The target is a response regulator from Spirosoma, possibly a single domain of it: MPTTFTILLVDDDPEIADILTRVSIKSFPEARFIHVRHFADAVKYLDNLNGLGPNVVLLDIHLQTEPSGFEFLTLMRNHPIGCLVPIIILTATSTKTLALEAYNRGATAFTVKPFTYHDWKTYVDQLRLYWFETATIPRLYFR

The starting design is a minibinder of 91 residues: MSAAERFEEALRRAADDPDDEELFRRLVEAFRAFSREQEEALRRLEAAGYFKLAGSPSEFARRQFERRLAYLSKNDYPPDFLRKLIREIRQ

Predicted starting complex, target first:
């Protein structure tokens, strides 16, 4: 039986979900993406969880609406179960200030959106190598 | 069988018989092998240039392990057993 790896993608841009899904057909076939576009949808997803939650979260800080991704990061770190879920920032631009703020709020890792299809493939290859094959993130049961 | 799978098997066996010192010793050995693989994979991840870790690969691996232990203490494993394991692996 193939093992699935569930990724909660919080990003207002539907093109990001599209390219991650397309690249993953070959590069990360175990991946199952759950895409939410806005803060409120991410909170609703979390509040409605009953059973196994996502293995990791990919979070864009810039959600184009308020509250921002920083508020969702903080909410997750204060959640009784969600506080243990790895949160990987995936954002269009990087500044030292932005990365430091993300780390201070408890981000697990900070990444910048690749530009080309080839770089997206390499990104997904690296995502699979560590988070799926190596780390063996424990499955968390939400109530 | 991966180092992570060996660690999980060793953990399950030692938790089922917590007074067995040989099973516990094997668990510590399995953890150390798993930890070495995690650090190596994290170095490769950083070298690829797509991920900037919060801290060094060693600090990152430690945080991932602590998250795993926190989850285990909430769910299925005796706290005394987990405290013994934490003491041994911090040495």
């Amino acid at each position: 039986m193939p093992t699935t790896f569930t990724i909660l993608l919080v990003d207002d841009d539907p093109e990001i979900a599209d390219i991650l899904t397309r690249v993953s057909i070959k590069s990360f076939p175990e991946a199952r993406f759950i895409h939410v576009r806005h803060f409120a949808d991410a909170v609703k997803y979390l509040d409605n969880l009953n059973g196994l939650g996502p293995n990791v979260v990919l979070l864009d800080i810039h959600l184009q609406t308020e509250p921002s991704g920083f508020e969702f990061l903080t909410l997750m770190r204060n959640h009784p179960i969600g506080c243990l879920v790895p949160i990987i920032i995936l954002t269009a631009t990087s500044t030292k200030t932005l990365a430091l703020e993300a780390y201070n709020r408890g981000a697990t890792a900070f990444t910048v959106k690749p530009f080309t299809y080839h770089d997206w493939k390499t990104y997904v290859d690296q995502l699979r190598l560590y988070w799926f094959e190596t780390a063996t993130i424990p499955r968390l049961y939400f109530r | 069988m991966s180092a992570a799978e060996r660690f999980e098997e060793a953990l399950r066996r030692a938790a089922d018989d917590p007074d067995d010192e040989e099973l516990f010793r094997r668990l510590v050995e399995a953890f150390r092998a798993f930890s070495r693989e995690q650090e190596e994979a994290l170095r490769r991840l950083e070298a690829a240039g797509y991920f900037k870790l919060a801290g060094s690969p060693s600090e990152f691996a430690r945080r991932q392990f602590e998250r795993r232990l926190a989850y285990l203490s909430k769910n299925d494993y005796p706290p005394d057993f987990l405290r013994k394991l934490i003491r041994e692996i911090r040495q």

The site combines a helical stretch of the target, from Asp119 to Ala135, with a strand from Ala109 to Val112 and neighbouring loops. The binder lays helix 2 against the helical stretch, runs the following loop beside the strand, and reaches the target's Pro80, Leu84 and Leu140 with helix 3. All the structures and outcomes described here are computed, and none is measured.

The first candidate, the binder with Gln38Tyr, is predicted to underperform the starting design. Gln38, in the binder's helix 2, hydrogen-bonds to the target's Tyr130 and rests against Thr134. The mutant cannot be placed reliably on the target, so its contacts are unknown. A rigid ring may be unable to reproduce the geometry of glutamine's amide.

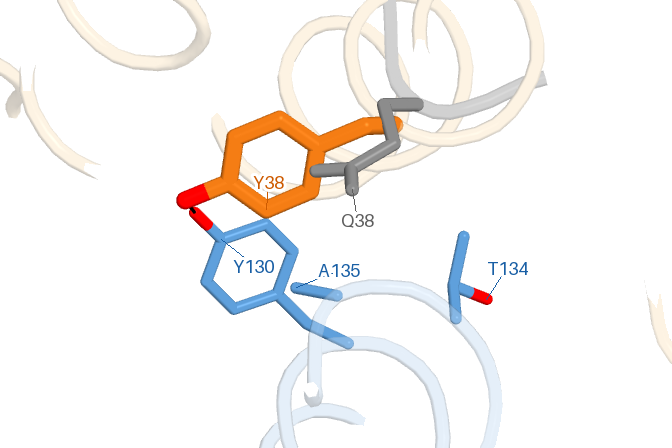
Gln38Tyr is shown near the target's Tyr130 and Thr134, with the old side chain gray, the new one orange and target residues blue. Only one of the repeated predictions is pictured each time, with dashes for its possible hydrogen bonds; the text follows the consensus of the predictions, so the two can differ.

Phe51Asp is flagged for a possible loss of predicted affinity. From the binder's loop, Phe51 nestles among the target's Ile88, Thr111, Tyr123, Gln126 and Leu127. With aspartate, no dependable binding mode emerges. A short, charged side chain would probably leave this largely nonpolar pocket underfilled while paying to shed its water.

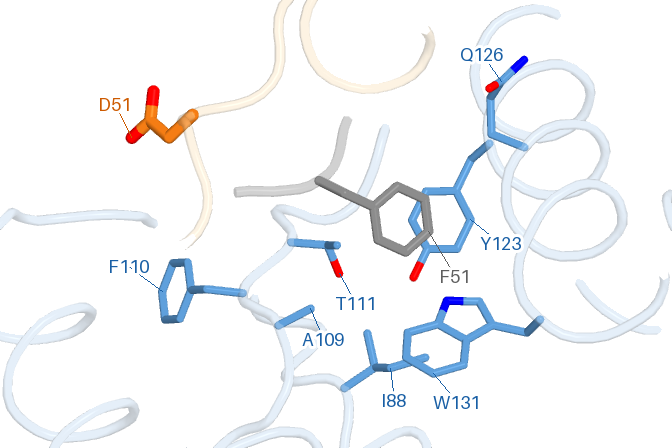
Phe51Asp, overlaid on the earlier design's pose, is shown among the target's Ile88, Thr111, Tyr123 and Gln126.

Lys52Ser modifies the next loop position, and the binder's predicted affinity falls. Lys52 uses its backbone to hydrogen-bond with the target's Tyr103 and with the backbone of Phe110. Serine could in principle do the same, and the mutant's placement is uncertain, so the contacts do not explain the loss.

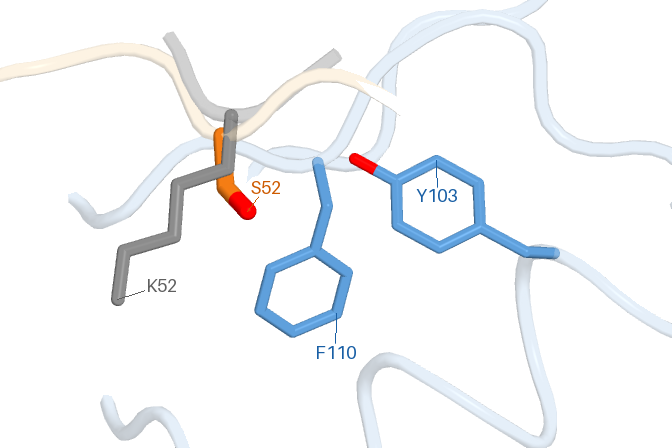
Lys52Ser appears beside the target's Tyr103 and Phe110.

Of the starting design and the Tyr50Ala candidate, the better predicted binder is the starting design. Tyr50, also in the binder's loop, lies against the target's Pro114, Asp119, Thr122 and Tyr123 and hydrogen-bonds to Asp119. The alanine complex is too uncertain to interpret, but a methyl group presumably replaces neither the ring's broad surface nor its hydroxyl.

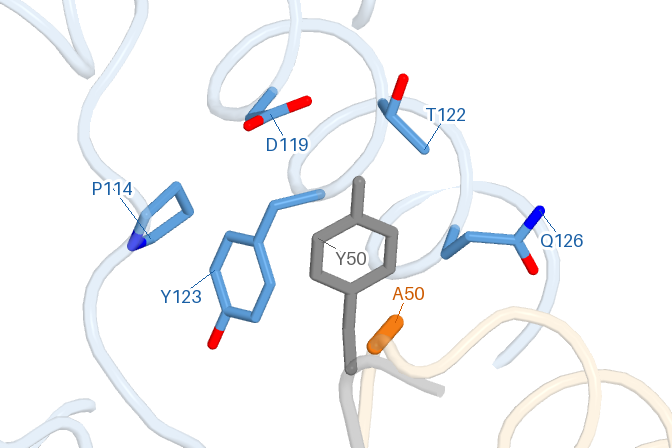
Tyr50Ala is shown with the target's Pro114, Asp119, Thr122 and Tyr123.

Compared with the starting design, the binder carrying Tyr71Phe shows a loss of computed affinity. Tyr71, in helix 3, touches the target's Leu84, Pro138 and Leu140 and hydrogen-bonds to the backbone of Arg139. The mutant has no well-defined position on the target. Since only the hydroxyl is removed, that group may help hold the ring against the target's loop.

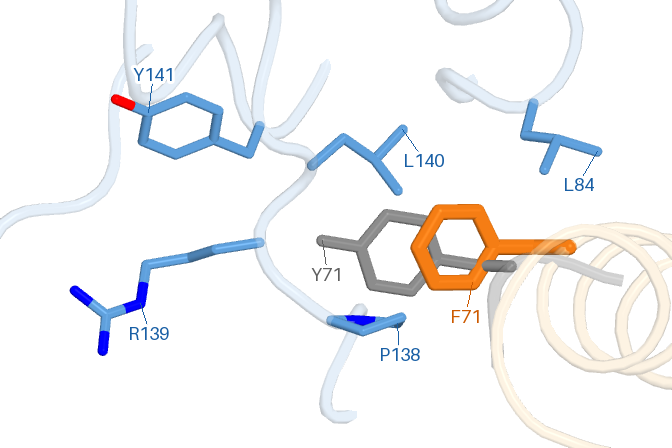
Tyr71Phe appears near the target's Leu84, Pro138, Arg139 and Leu140.

In predicted binding, Ala41Arg makes the binder inferior to the starting design. Ala41, in helix 2, sits against the target's Tyr130 and Thr134. The arginine version finds no convincing placement, perhaps because a long, charged side chain is hard to accommodate where two helices meet closely.

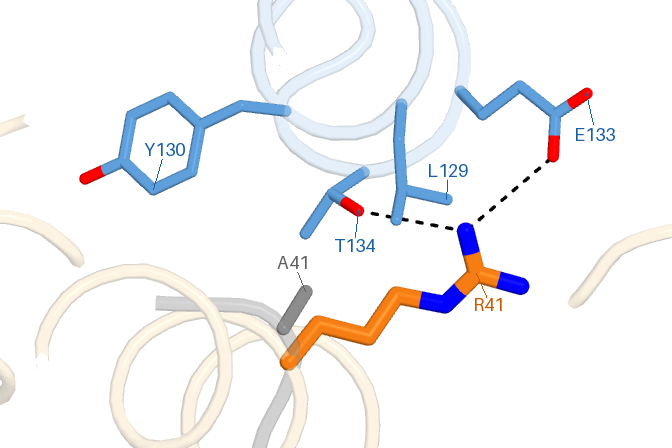
Ala41Arg is shown beside the target's Leu129, Tyr130, Glu133 and Thr134.

The binder with Gln64Ile is expected to underperform the starting design. Gln64, in helix 3, only grazes the target's Pro86, Thr108, Tyr130, Trp131 and Ile137. Those mostly nonpolar neighbours might seem to suit isoleucine, yet no trustworthy complex results, and the contacts leave the cause open.

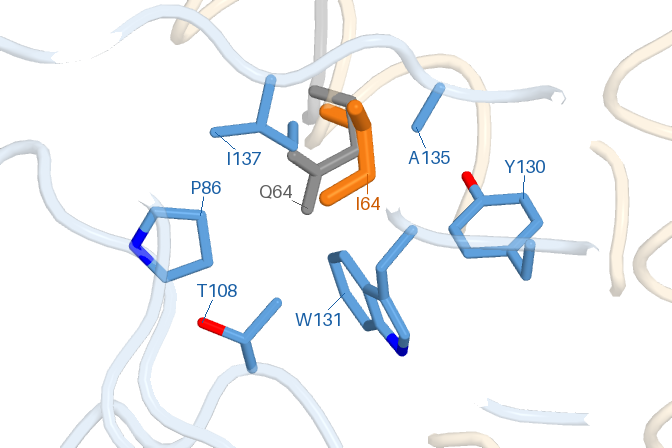
Gln64Ile is shown among the target's Pro86, Thr108, Tyr130, Trp131 and Ile137.

Ala41Val is flagged for a possible gain in predicted affinity. Valine keeps alanine's contacts with the target's Tyr130 and Thr134 and also reaches Leu129. Unlike arginine, it adds only a little nonpolar bulk, plausibly enough to fill a gap between the helices. Elsewhere, the binder's Gln38, Phe60 and Arg67 gain packing against the target's Tyr130, Ala109 and Leu84, respectively, while Ala48 eases away from the target's Gln126 and Phe51 from its Ile88. This becomes the best design so far, and Val41 is carried forward.

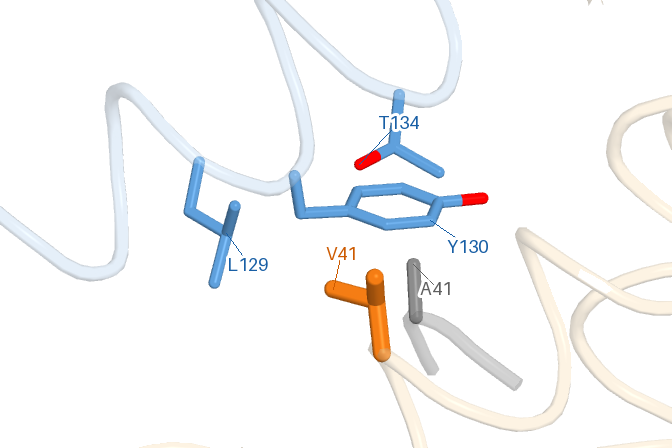
Ala41Val appears with the target's Leu129, Tyr130 and Thr134.

Ala48Ser modifies the end of helix 2, and computed affinity rises. Alanine now only brushes the target's Gln126, whereas serine hydrogen-bonds to it. The hydroxyl seems to give that amide a partner at little cost in space. Although the binder's Tyr50 loses contact with the target's Thr122, Ser48 joins Val41 in the best design so far.

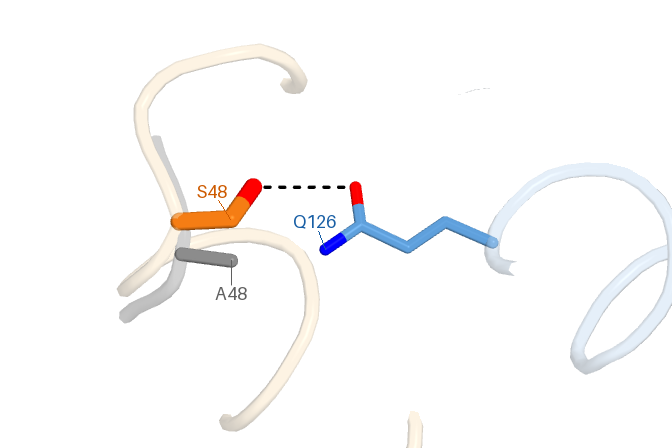
Ala48Ser is shown next to the target's Gln126.

Of the best design so far and the Lys74His candidate, neither is clearly the better predicted binder. Lys74, in helix 3, hydrogen-bonds to the backbone of the target's Pro80 and touches Leu84, while histidine makes no lasting contact. In the binder's loop, Tyr50 regains the target's Thr122 but loses a backbone hydrogen bond with Val112. The even result suggests that the lysine's contacts contribute little. Lys74 stays.

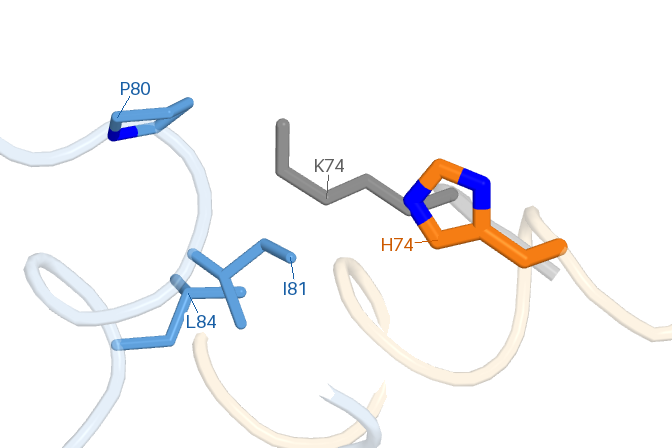
Lys74His appears near the target's Pro80, Ile81 and Leu84.

Compared with the best design so far, the binder carrying Leu42Glu shows a large loss of predicted affinity. Leu42, in helix 2, presses against the target's Tyr130, and the glutamate mutant cannot be positioned with any certainty. Several binder side chains surround that tyrosine, so the mutation probably puts a charge where a nonpolar cover is needed.

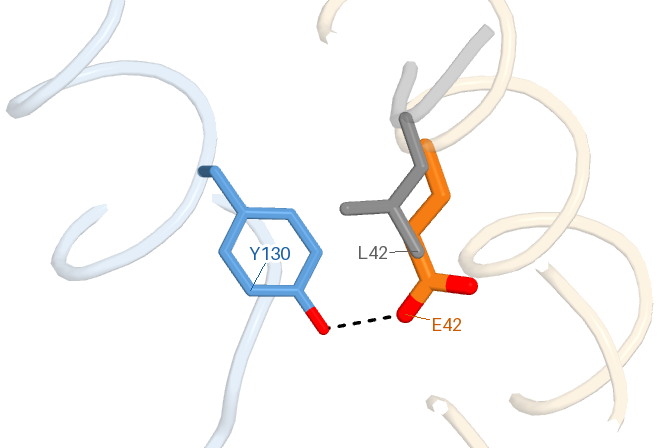
Leu42Glu is shown beside the target's Tyr130.

In modelled binding, Phe34Ile makes the binder inferior to the best design so far. Phe34 extends from helix 2 to the target's Ala135, but isoleucine holds no consistent contact, presumably because it lacks the ring's reach. The binder's Arg68 also loses a hydrogen bond to the backbone of Ala135, and Tyr71 parts from the target's Leu84.

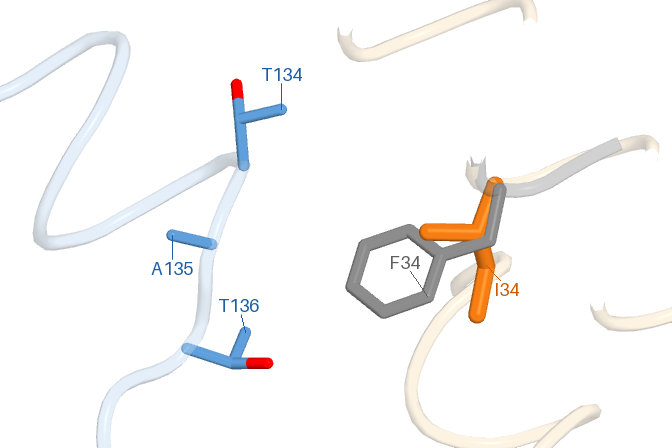
Phe34Ile appears with the target's Thr134, Ala135 and Thr136.

The binder with Gln38Thr is predicted to underperform the best design so far. Threonine still touches the target's Thr134 but gives up both the hydrogen bond and the packing with Tyr130. Among other shifts, the binder's Lys74 loses its bond to the target's Pro80. Threonine is polar but probably too short, and together with the tyrosine result this suggests that glutamine's length and shape both matter.

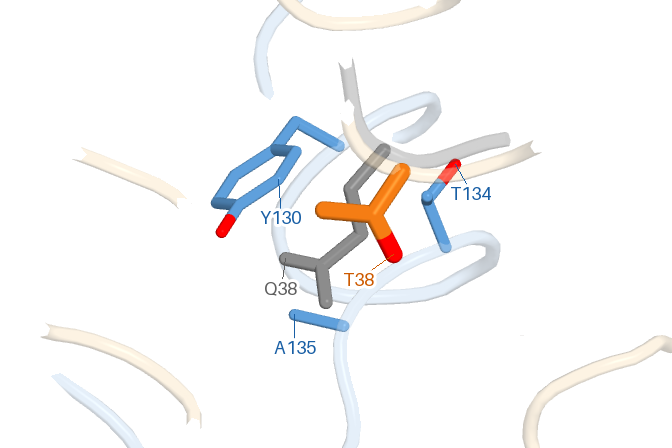
Gln38Thr is shown near the target's Tyr130, Thr134 and Ala135.

Phe51Pro is flagged for a possible loss of computed affinity. Where phenylalanine lies against the target's Thr111, Tyr123, Gln126 and Leu127, proline merely skims Phe110 and Thr111. The binder's neighbouring Tyr50 picks up contact with the target's Gln126 but loses its hydrogen bonds to Val112 and Asp119. Proline likely both empties the pocket and constrains the loop's backbone.

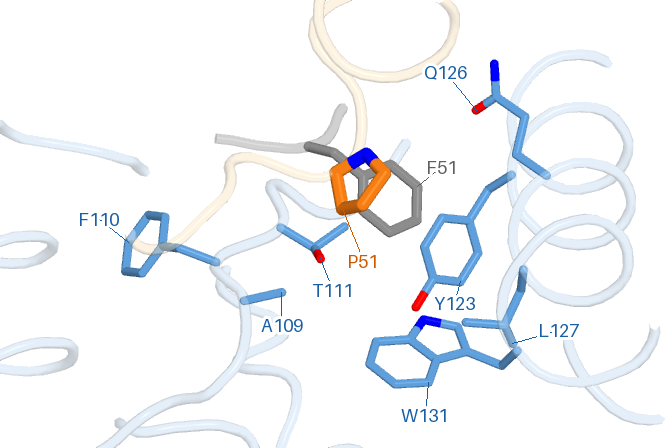
Phe51Pro appears among the target's Phe110, Thr111, Tyr123, Gln126 and Leu127.

Phe60Tyr modifies helix 3, and the binder's predicted affinity falls sharply. Phe60 fits against the target's Thr108, Ala109, Tyr130 and Trp131. Tyrosine forms a hydrogen bond to the backbone of Thr108 but keeps only the packing with Tyr130. Making room for the hydroxyl may displace the ring, costing more than the new bond returns.

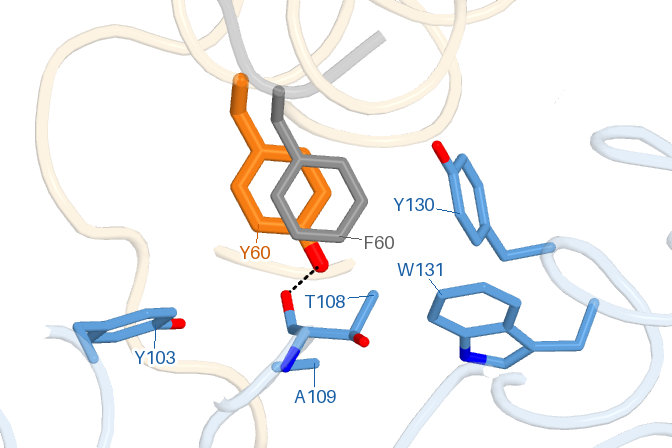
Phe60Tyr is shown with the target's Thr108, Ala109, Tyr130 and Trp131.

Of the best design so far and the Phe51Tyr candidate, the better predicted binder is the candidate. The ring keeps its contact with the target's Thr111, trades Tyr123, Gln126 and Leu127 for Ala109, and hydrogen-bonds to Trp131. Nearby, the binder's Tyr50 and Lys52 gain packing against the target's Thr122 and Val112, respectively. Unlike aspartate or proline, tyrosine preserves the aromatic bulk, and its hydroxyl apparently finds a well-placed partner in the tryptophan's ring NH. Tyr51 is carried forward.

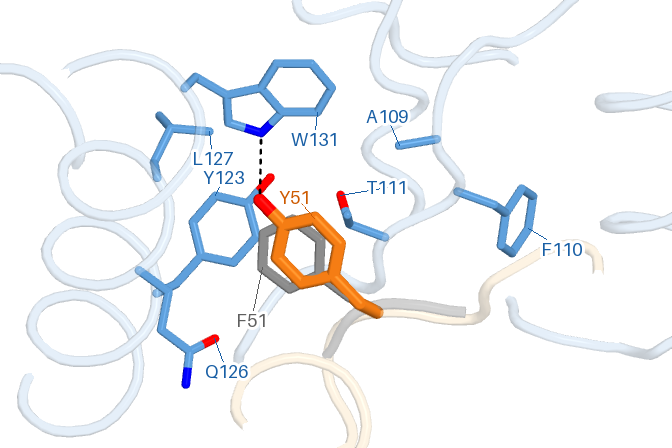
Phe51Tyr appears among the target's Ala109, Thr111, Tyr123 and Trp131.

Compared with this updated design, the binder carrying Lys74His shows essentially no change in predicted affinity. Lysine's hydrogen bond to the backbone of the target's Pro80 again disappears, and histidine only brushes Leu84. This supports the inference that those contacts are dispensable, and the mutation is not kept.

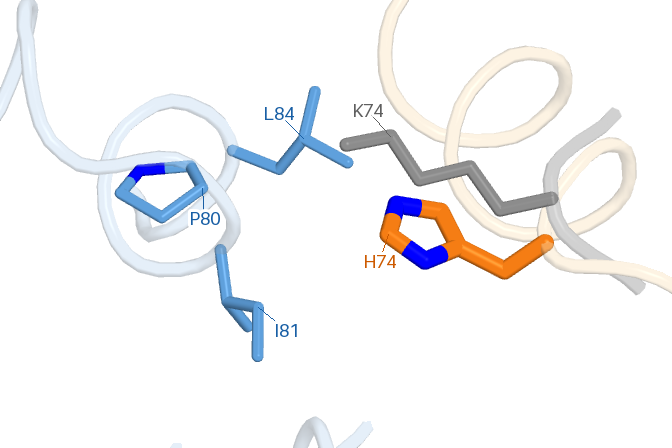
Lys74His is shown beside the target's Pro80, Ile81 and Leu84.

The best design overall combines Ala41Val, Ala48Ser and Phe51Tyr. Its interface is modelled with confidence, and it is predicted to bind far better than the starting design.

Its sequence is: MSAAERFEEALRRAADDPDDEELFRRLVEAFRAFSREQEEVLRRLEASGYYKLAGSPSEFARRQFERRLAYLSKNDYPPDFLRKLIREIRQ

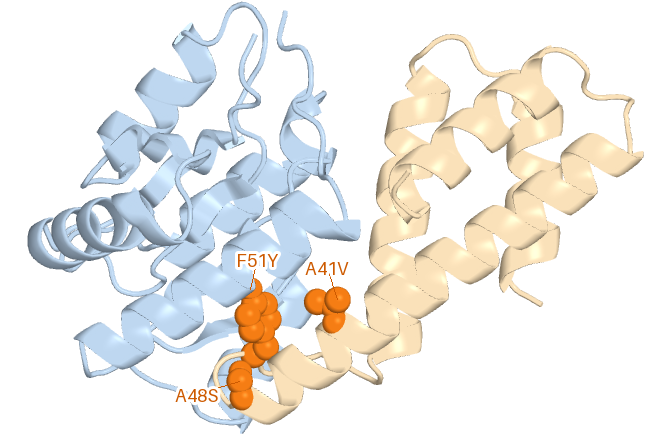
The whole final complex is shown with the target pale blue, the binder pale orange and the side chains changed by Ala41Val, Ala48Ser and Phe51Tyr as orange spheres.

Against this target, the predictions favor close nonpolar packing around its Tyr130 and Trp131. The binder supplies this with a compact valine at 41, leucines at 42 and 45, and phenylalanine at 60, while Phe34 extends the patch to the target's Ala135. Polar groups are favored where they comfortably reach a partner: glutamine at 38 for the target's Tyr130, serine at 48 for its Gln126, and tyrosines at 50 and 51 for its Asp119 and Trp131. The binder's Lys52, whose backbone pairs with the target's strand, and its Tyr71 are worth keeping, whereas position 74 tolerates histidine.

The predictions disfavor arginine at binder position 41, acidic residues at 42 or 51, isoleucine at 64, and losing the aromatic ring at 34, 50 or 51. They also warn against pursuing a hydrogen bond for its own sake, since the same added hydroxyl that improves modelled binding at 51 greatly weakens it at 60.